Engineer: The site on FeoA from Methanobacteriaceae poses a mixed chemical problem: a largely hydrophobic loop is flanked by charged side chains, so an antibody must bury the loop without stranding polar groups away from water.

The target sequence is MTTVNDLKPGETGIVKRHKVKGSLGKHLKEMGLVNGTPIKLERVAPLGYPVEIRIQGFSLALRKEEAESIELE

The starting Fv is VH: EVQLVESGGGLVQPGGSLRLSCAASGFTLSDYYMNWVRQAPGKGLEWVGQILSKLIGSTTHYAESVKGRFTISRDDSKNSLYLQMNSLKTEDTAVYYCARADPNFYGLEYWGQGTTVTVSS VL: DIVMTQTPLSLSVTPGQPASISCKSSQSLDFSDGIDLLNWVLQKPGQSPQRLIYEASKRYSGVPDRFSGSGSGTDFTLKISRVEAEDVGVYYCMQAVKGVTFGQGTKLEIK

Backbone model:
Amino acid sequence: MTTVNDLKPGETGIVKRHKVKGSLGKHLKEMGLVNGTPIKLERVAPLGYPVEIRIQGFSLALRKEEAESIELE
Amino acid sequence: EVQLVESGGGLVQPGGSLRLSCAASGFTLSDYYMNWVRQAPGKGLEWVGQILSKLIGSTTHYAESVKGRFTISRDDSKNSLYLQMNSLKTEDTAVYYCARADPNFYGLEYWGQGTTVTVSS
Amino acid sequence: DIVMTQTPLSLSVTPGQPASISCKSSQSLDFSDGIDLLNWVLQKPGQSPQRLIYEASKRYSGVPDRFSGSGSGTDFTLKISRVEAEDVGVYYCMQAVKGVTFGQGTKLEIK
Repeated sequence: MTTVNDLKPGETGIVKRHKVKGSLGKHLKEMGLVNGTPIKLERVAPLGYPVEIRIQGFSLALRKEEAESIELE
Repeated sequence: EVQLVESGGGLVQPGGSLRLSCAASGFTLSDYYMNWVRQAPGKGLEWVGQILSKLIGSTTHYAESVKGRFTISRDDSKNSLYLQMNSLKTEDTAVYYCARADPNFYGLEYWGQGTTVTVSS
Repeated sequence: DIVMTQTPLSLSVTPGQPASISCKSSQSLDFSDGIDLLNWVLQKPGQSPQRLIYEASKRYSGVPDRFSGSGSGTDFTLKISRVEAEDVGVYYCMQAVKGVTFGQGTKLEIK
């Protein structure tokens, strides 16, 4: 299973599904995080997390658990 | 439980070499970003370098003060982290800690007890 | 390099009184909207460093609620509402936005 956690900086994946919980999960759905949506890993903090993703024109910081919960095609 | 144990410190002359080890238990070391941090006698903490997780290629990064002289490596079969220190200088005298990066809360969450390196003529 | 400047470098506090430590960075620590990558670390006498605060204001599990962090951008503060004997040690701020750098440390003593 490939997730956002498998992306390298600059790489784009296609969202298959996500299991991000809580308010962030609801927010991601509102922003259009659905099957088929492109998601790009922009950069990684020096200690490995958070990672910054780009989706539908927005930037978000994800911790490891959140990145692992976004499955890619 | 997570444990990190450093070893290999000692007395060495300027220009010499020393290899530090950090044995990890309670977790798979290659799944994490691992860091070396040092503390000179009576001084504060200074980040030395890191090795990234195996998943993203085990890339290494170093502080400018040690770049070219220090090499970080990992032995997955021994679940151990290493710091090879070459061309040692008196300013490298310090207690050396290994520390595990926190993938969810963005800091250094676990630290070893440290091992002492003394570089002196 | 991002320079981290702590003030004061030393303070002596009567038990039960508050303490406040300032940390200023030479550049903004905002990694992404609203996420400041500023940590506080405590080194008690004779011990290895231990985690206290992440994201400028959030306590790690097991950290007493008398510890609070605040600030954003370039100006950050750690406060202890009522200092206890076990709080003695050196407090460091740490940034992890561009490389990793620590402040000089603030030594807290009981008087």

Analyst: Every structure here is a model, and every verdict on binding is a prediction from that model's interface score, not a measurement. Numbering runs sequentially along each chain. Binder residues are marked HC or LC, for heavy or light chain, and unmarked residues are the target's.

At the start, Leu47 lies among HC Tyr33, HC Ala101, HC Leu108, LC Ala96 and LC Val100, while CDR-H3 reaches Arg63, Lys64 and Glu65. Each mutant is built on and compared with the reference, the best design so far.

Engineer: What happens with HC p.Tyr33His plus HC p.Leu108Ile?

Analyst: The CDR-H1 tyrosine rests against Leu47 and Gly48, and the CDR-H3 leucine against Leu47. This mutant is a far poorer predicted binder. It yields no reliable pose, so its contacts are unknown. Disturbed packing around Leu47 is plausible, but neither mutation can be singled out.

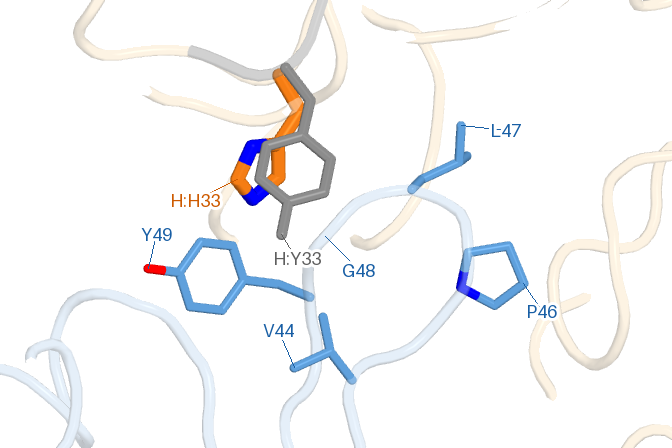
HC p.Tyr33His beside target Leu47 and Gly48, with the old side chain gray, the new one orange and target residues blue. The close-ups each come from a single predicted structure, whose polar contacts are dashed; the description keeps to bonds found in a majority of the models.

Engineer: And HC p.Asn104Pro?

Analyst: This CDR-H3 asparagine contacts Arg63 and Glu65 and hydrogen-bonds to the backbone of Lys64 and Glu65. The mutant scores below the reference. Proline only grazes Lys64, and neighboring HC Pro103 loses its backbone bond to that residue. Proline cannot donate hydrogen bonds, a loss that apparently outweighs a new salt bridge between LC Glu55 and Arg63.

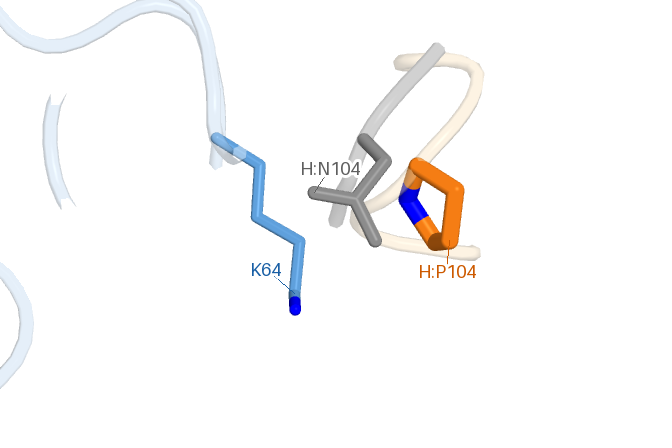
HC p.Asn104Pro near target Lys64, with the old binder overlaid on the new pose.

Engineer: What about LC p.Lys98Thr?

Analyst: The lysine, in CDR-L3, only brushes Pro46. The mutation is predicted to be harmless but brings no gain, and it is not kept. Threonine makes equally slight contact, suggesting a peripheral position.

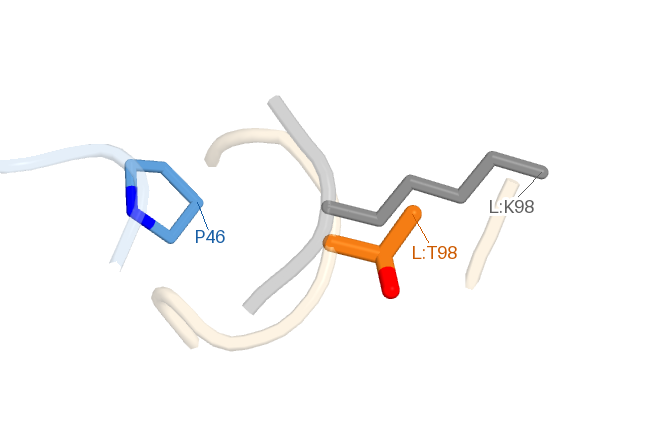
LC p.Lys98Thr beside target Pro46.

Engineer: How does HC p.Tyr106Ser with LC p.Ala96Ser fare?

Analyst: The CDR-H3 tyrosine lies against Tyr49, Pro50 and Arg63, and the CDR-L3 alanine against Leu47. The pair scores about level with the reference, which stays. LC Ser96 still meets Leu47, but HC Ser106 hardly reaches the target, and HC Pro103 loses its backbone bond. New contacts may compensate: HC Phe105 meets Arg63, LC Glu55 forms a salt bridge with it, and LC Ser32 touches Ala61.

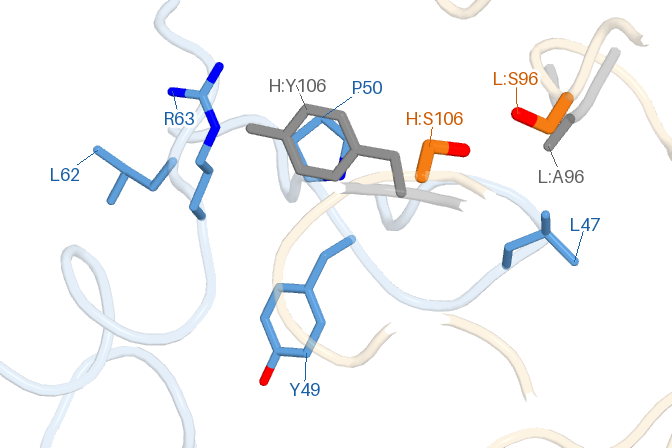
HC p.Tyr106Ser and LC p.Ala96Ser with target Leu47, Tyr49, Pro50 and Arg63.

Engineer: What does HC p.Asn104Thr do?

Analyst: It replaces the asparagine that bonds to the Lys64 and Glu65 backbone, and it is predicted to destabilize the complex. Threonine finds no lasting contact, and the bond between HC Pro103 and Lys64 disappears. Polarity alone seems insufficient, so the amide's reach and geometry probably matter.

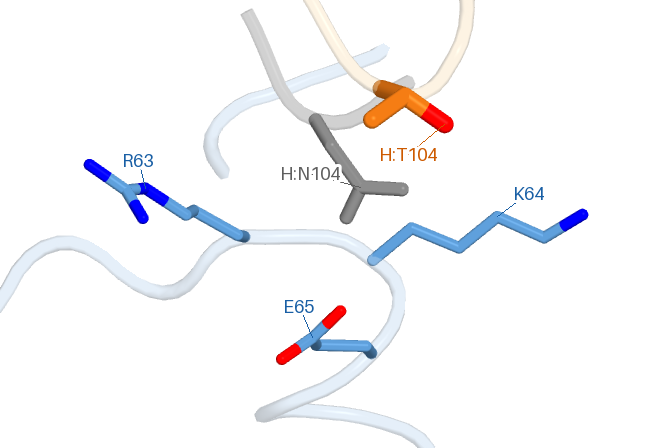
HC p.Asn104Thr with target Arg63, Lys64 and Glu65.

Engineer: And HC p.Ile56Arg?

Analyst: This CDR-H2 isoleucine has no consistent contact with the target. The mutant is a better predicted binder and becomes the reference. Arginine hydrogen-bonds to the backbone of Asn5 and Leu7. Its long side chain, tipped with hydrogen-bond donors, probably engages carbonyls that isoleucine cannot.

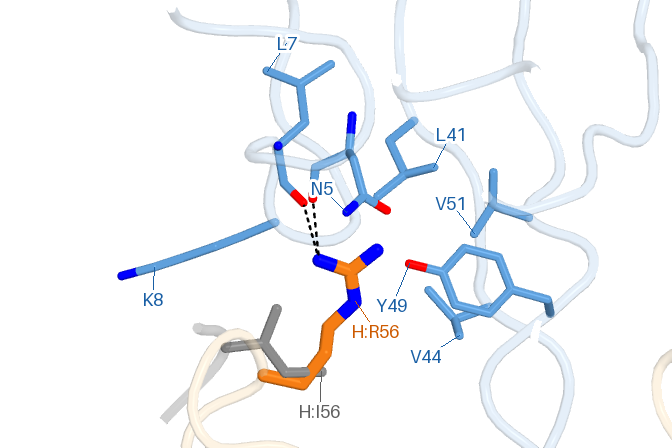
HC p.Ile56Arg with target Asn5, Leu7, Val44 and Tyr49.

Engineer: What about HC p.Arg56Tyr with LC p.Val100Leu?

Analyst: The arginine holds those backbone bonds, and the CDR-L3 valine touches Leu47. The mutant is far inferior by the score. Tyrosine leans on Lys8 without the bonds, while leucine still touches Leu47. Losing arginine's bonds is a likely cause, despite new polar contacts to Arg63, but the bulkier leucine may contribute.

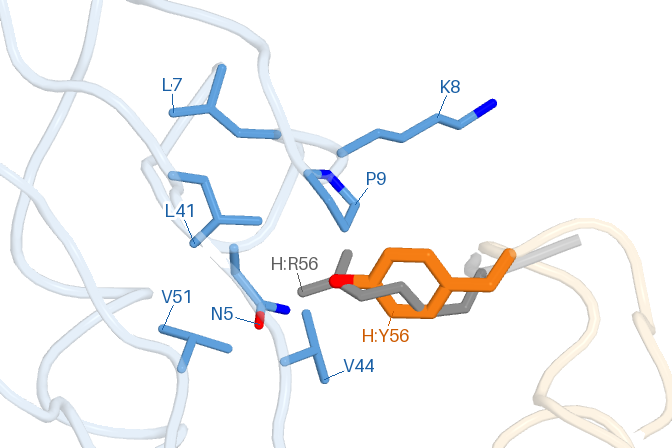
HC p.Arg56Tyr with target Asn5, Leu7 and Lys8.

Engineer: How does HC p.Tyr33Trp compare?

Analyst: In this reference the tyrosine covers Pro46, Leu47 and Gly48. Tryptophan gives a comparable predicted binder and is not adopted. It keeps those contacts and adds Val44, while HC Asn104 loses its bond to Lys64. There appears to be room for a larger ring, but no net reward.

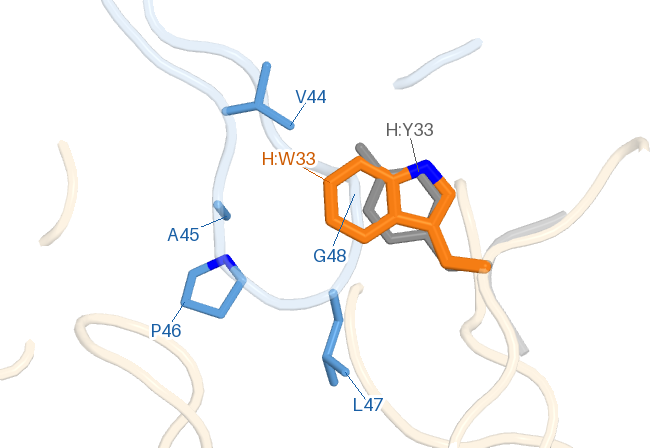
HC p.Tyr33Trp with target Val44, Pro46, Leu47 and Gly48.

Engineer: And LC p.Lys98Trp?

Analyst: The lysine still just skims Pro46. The score is essentially unchanged, and the reference stands. Tryptophan also only skims Pro46, and HC Arg56 loses its bond to Leu7. As with threonine, this position seems too marginal for side-chain size to count.

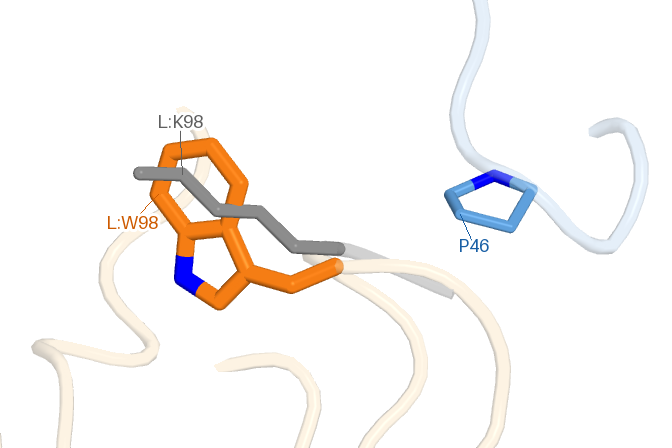
LC p.Lys98Trp beside target Pro46.

Engineer: What happens with HC p.Tyr33Lys?

Analyst: It removes the ring lying on Pro46, Leu47 and Gly48, and is predicted to be very harmful. No trustworthy pose emerges to explain why. A positive charge may be poorly accommodated beside this nonpolar stretch.

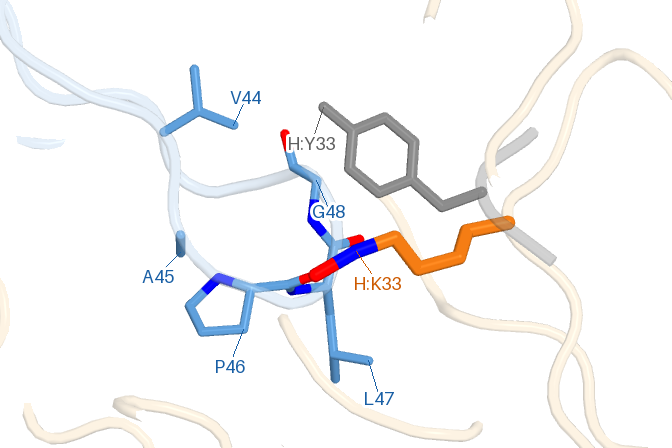
HC p.Tyr33Lys with target Pro46, Leu47 and Gly48.

Engineer: And with HC p.Tyr33Glu?

Analyst: The same ring over Pro46, Leu47 and Gly48 is replaced. This mutant scores on a par with the reference and is not carried forward. Glutamate touches Leu47 and Gly48, while HC Arg56 trades its Leu7 bond for one to the Gly48 backbone and meets Val44. An aromatic ring therefore seems dispensable, and lysine's problem may be the sign of its charge.

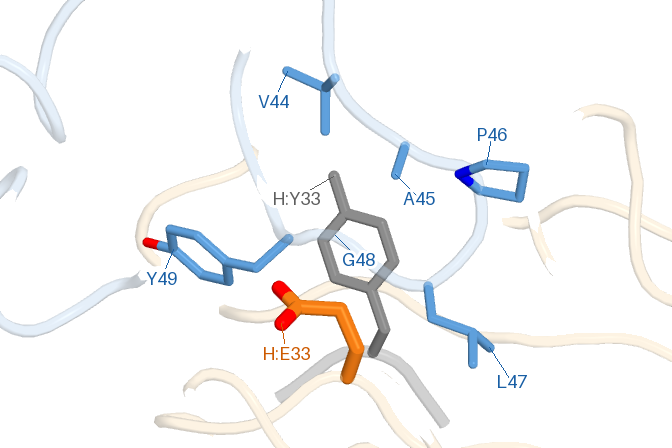
HC p.Tyr33Glu with target Val44, Pro46, Leu47 and Gly48.

Engineer: What about HC p.Arg56Trp with HC p.Pro103Asp?

Analyst: The arginine bonds to Asn5 and Leu7. The CDR-H3 proline sits against Tyr49 and Lys64, sharing a backbone hydrogen bond with the latter. The mutant is a poorer predicted binder. Tryptophan lies on Lys8, Pro9 and Val44 without arginine's bonds, and aspartate scarcely reaches Lys64. HC Ala101 also leaves Leu47, and HC Asn104 loses its Lys64 bond. Either mutation could be responsible.

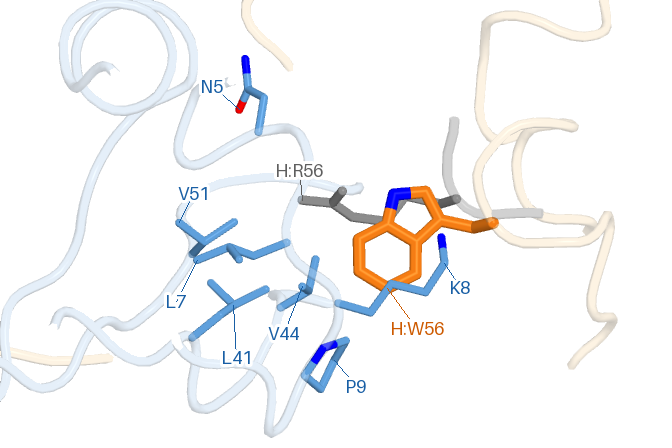
HC p.Arg56Trp with target Asn5, Leu7, Lys8, Pro9 and Val44.

Engineer: How does HC p.Ser58Gly with LC p.Val97Ala fare?

Analyst: The CDR-H2 serine has no persistent target contact, and the CDR-L3 valine merely grazes Pro46. The pair is superior by the score, and both mutations join the reference. Neither new residue gains a contact. Instead, HC Arg56 gives up Leu7, bonds to the Gly48 backbone and rests on Val44, while LC Phe31 gains Val51 and HC Tyr33 loses Pro46. Smaller residues may let the loops settle differently, though neither mutation is isolated. A similar arginine shift accompanies HC p.Tyr33Glu without benefit, so the contacts do not fully explain the gain.

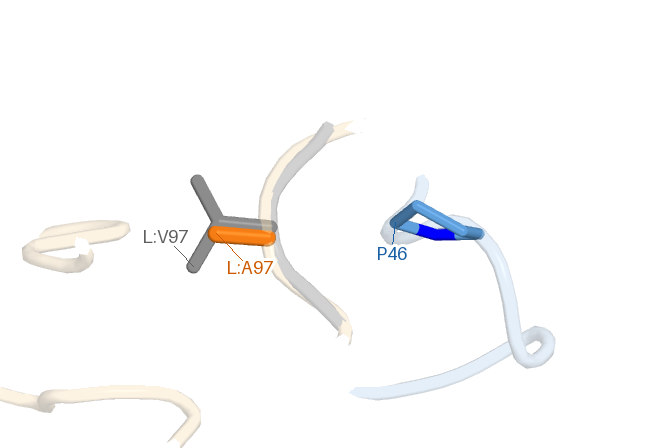
LC p.Val97Ala beside target Pro46.

Engineer: What does LC p.Ser32Ala do?

Analyst: This CDR-L1 serine now hydrogen-bonds to Glu52 and touches both it and Ala61. The mutation is predicted to be neutral and is left out. Alanine still touches Glu52 but cannot make the bond, and LC Asp33 loses its bond to the Ala61 backbone. These bonds may barely repay the cost of displacing water.

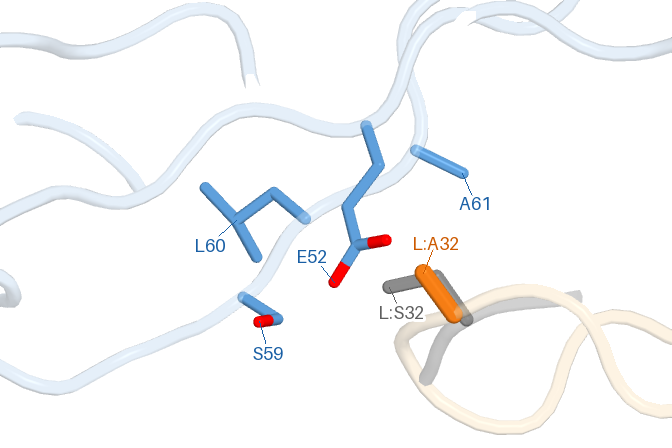
LC p.Ser32Ala with target Glu52 and Ala61.

Engineer: And HC p.Tyr106Phe with LC p.Phe31Met?

Analyst: The tyrosine meets Tyr49, Pro50 and Arg63. The CDR-L1 phenylalanine spreads over Arg43 to Ala45, Pro50 to Glu52, and Ala61, and its backbone bonds to Arg43. Together the mutations are predicted to destabilize the complex. HC Phe106 keeps the tyrosine's contacts, whereas LC Met31 loses Val44, Ala61 and the Arg43 bond. A flexible chain may cover this patch less well than a ring, though the pairing prevents firm blame.

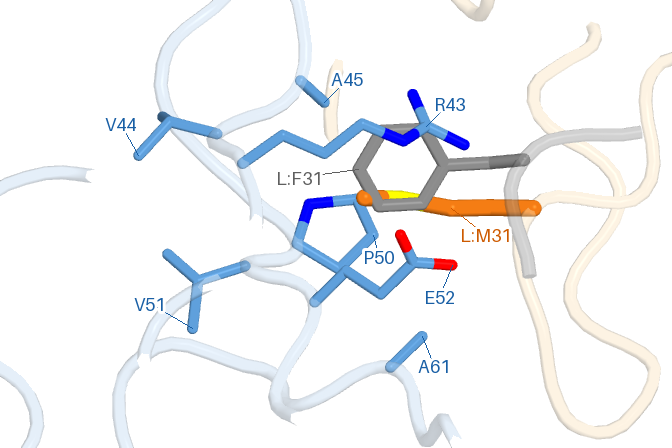
LC p.Phe31Met with target Arg43, Val44, Pro50, Glu52 and Ala61.

Engineer: What about HC p.Arg56Met with HC p.Pro103Val?

Analyst: The arginine now rests on Val44 and bonds to Tyr49 and the Gly48 backbone. The proline still meets Tyr49 and bonds to Lys64. The mutant scores far below the reference. Methionine only brushes Leu7, Lys8 and Val44. Valine keeps proline's packing, but neither it nor HC Asn104 bonds to Lys64. Lost hydrogen bonds in both loops are the likely cost, in unknown shares.

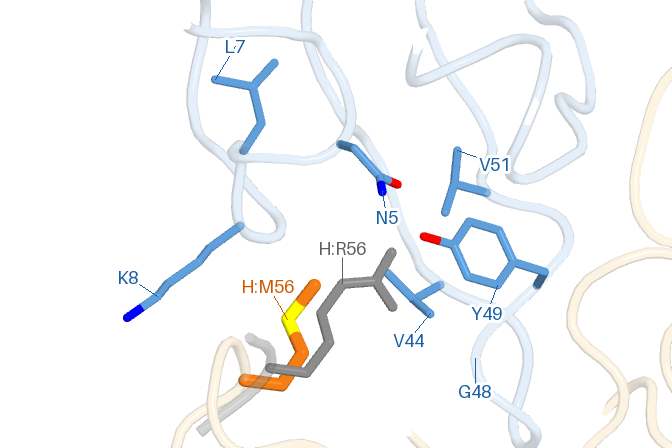
HC p.Arg56Met with target Leu7, Lys8, Val44, Gly48 and Tyr49.

Engineer: How does HC p.Asn104Met compare?

Analyst: The asparagine lies against Arg63 and bonds to the Lys64 and Glu65 backbone. The mutation is predicted to be harmful. Methionine's backbone bonds to Arg63, but the asparagine's bonds vanish, as does that of HC Pro103 to Lys64. With proline and threonine, this suggests that the amide holds its stretch of CDR-H3 in place.

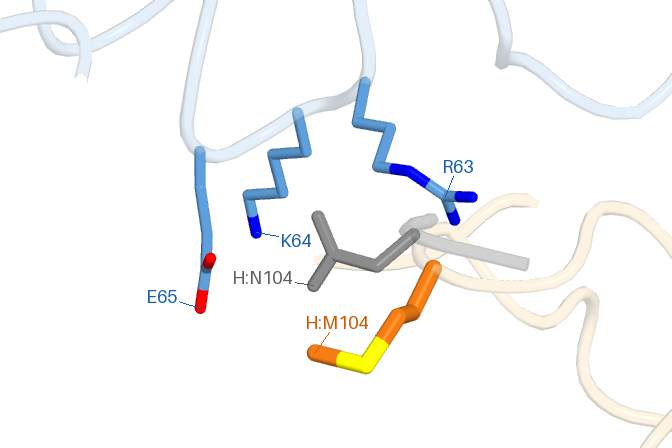
HC p.Asn104Met with target Arg63, Lys64 and Glu65.

Engineer: And LC p.Ser32Ala with LC p.Asp33Gly?

Analyst: The serine bonds to Glu52 and touches Ala61, while its CDR-L1 neighbor touches Leu60 and bonds to the Ala61 backbone. The mutant is an equivalent predicted binder, so the reference holds. Alanine contacts Glu52, Leu60 and Ala61, glycine makes no regular contact, and LC Phe31 loses its Arg43 bond. Alanine's packing may offset the losses, or these bonds may be worth little.

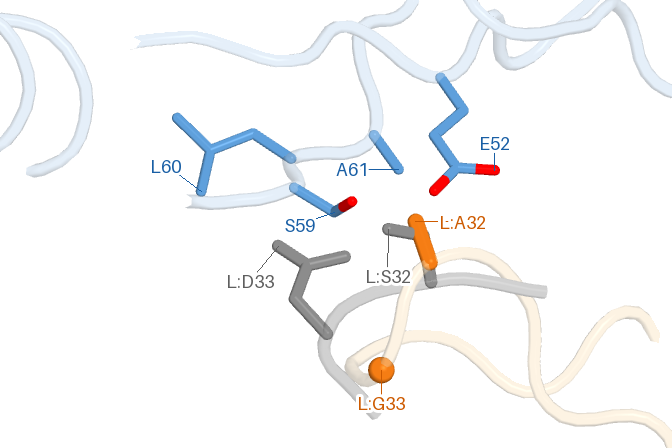
LC p.Ser32Ala and LC p.Asp33Gly with target Glu52, Leu60 and Ala61.

Engineer: Which design comes out best overall?

Analyst: The one carrying HC p.Ile56Arg, HC p.Ser58Gly and LC p.Val97Ala. It is a far better predicted binder than the start, with moderate confidence in its modeled interface.

Its sequence is VH: EVQLVESGGGLVQPGGSLRLSCAASGFTLSDYYMNWVRQAPGKGLEWVGQILSKLRGGTTHYAESVKGRFTISRDDSKNSLYLQMNSLKTEDTAVYYCARADPNFYGLEYWGQGTTVTVSS VL: DIVMTQTPLSLSVTPGQPASISCKSSQSLDFSDGIDLLNWVLQKPGQSPQRLIYEASKRYSGVPDRFSGSGSGTDFTLKISRVEAEDVGVYYCMQAAKGVTFGQGTKLEIK

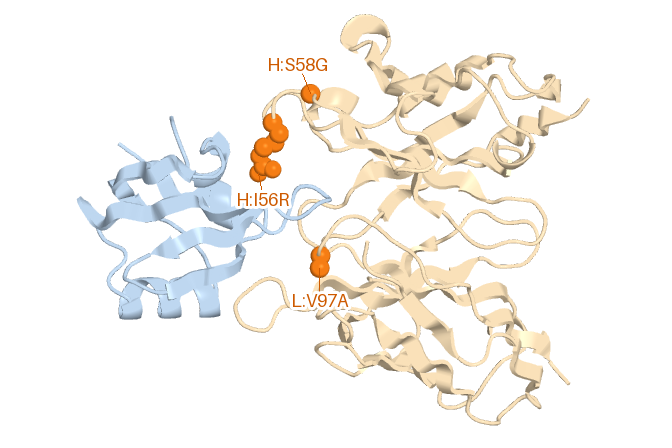
The whole final complex, with the target pale blue, the binder pale orange and side chains that differ from the start as orange spheres.

Engineer: So what does this target want from a binder?

Analyst: The predictions favor nonpolar packing around the central loop, with hydrogen bonds to the target's backbone. In the best model, HC Tyr33, HC Ala101, HC Leu108, LC Ala96 and LC Val100 surround Leu47, HC Gln50 bonds to the Pro46 backbone, and the ring of LC Phe31 covers the adjoining strands. The clearest side-chain preferences are asparagine at HC 104 and arginine, a long donor, at HC 56. Small residues at HC 58 and LC 97 are favored as a pair.

HC 33 accepts tyrosine, tryptophan or glutamate. LC 32, LC 33 and LC 98 tolerate the changes tried, as does HC 106 when it and LC 96 both become serine. The predictions argue against lysine at HC 33 and against proline, threonine or methionine at HC 104. On the weaker evidence of paired mutations, they also discourage replacing HC Pro103 or LC Phe31, or combining histidine at HC 33 with isoleucine at HC 108. A salt bridge to Arg63 never accompanies a predicted gain, so it looks like a poor trade for the backbone hydrogen bonds.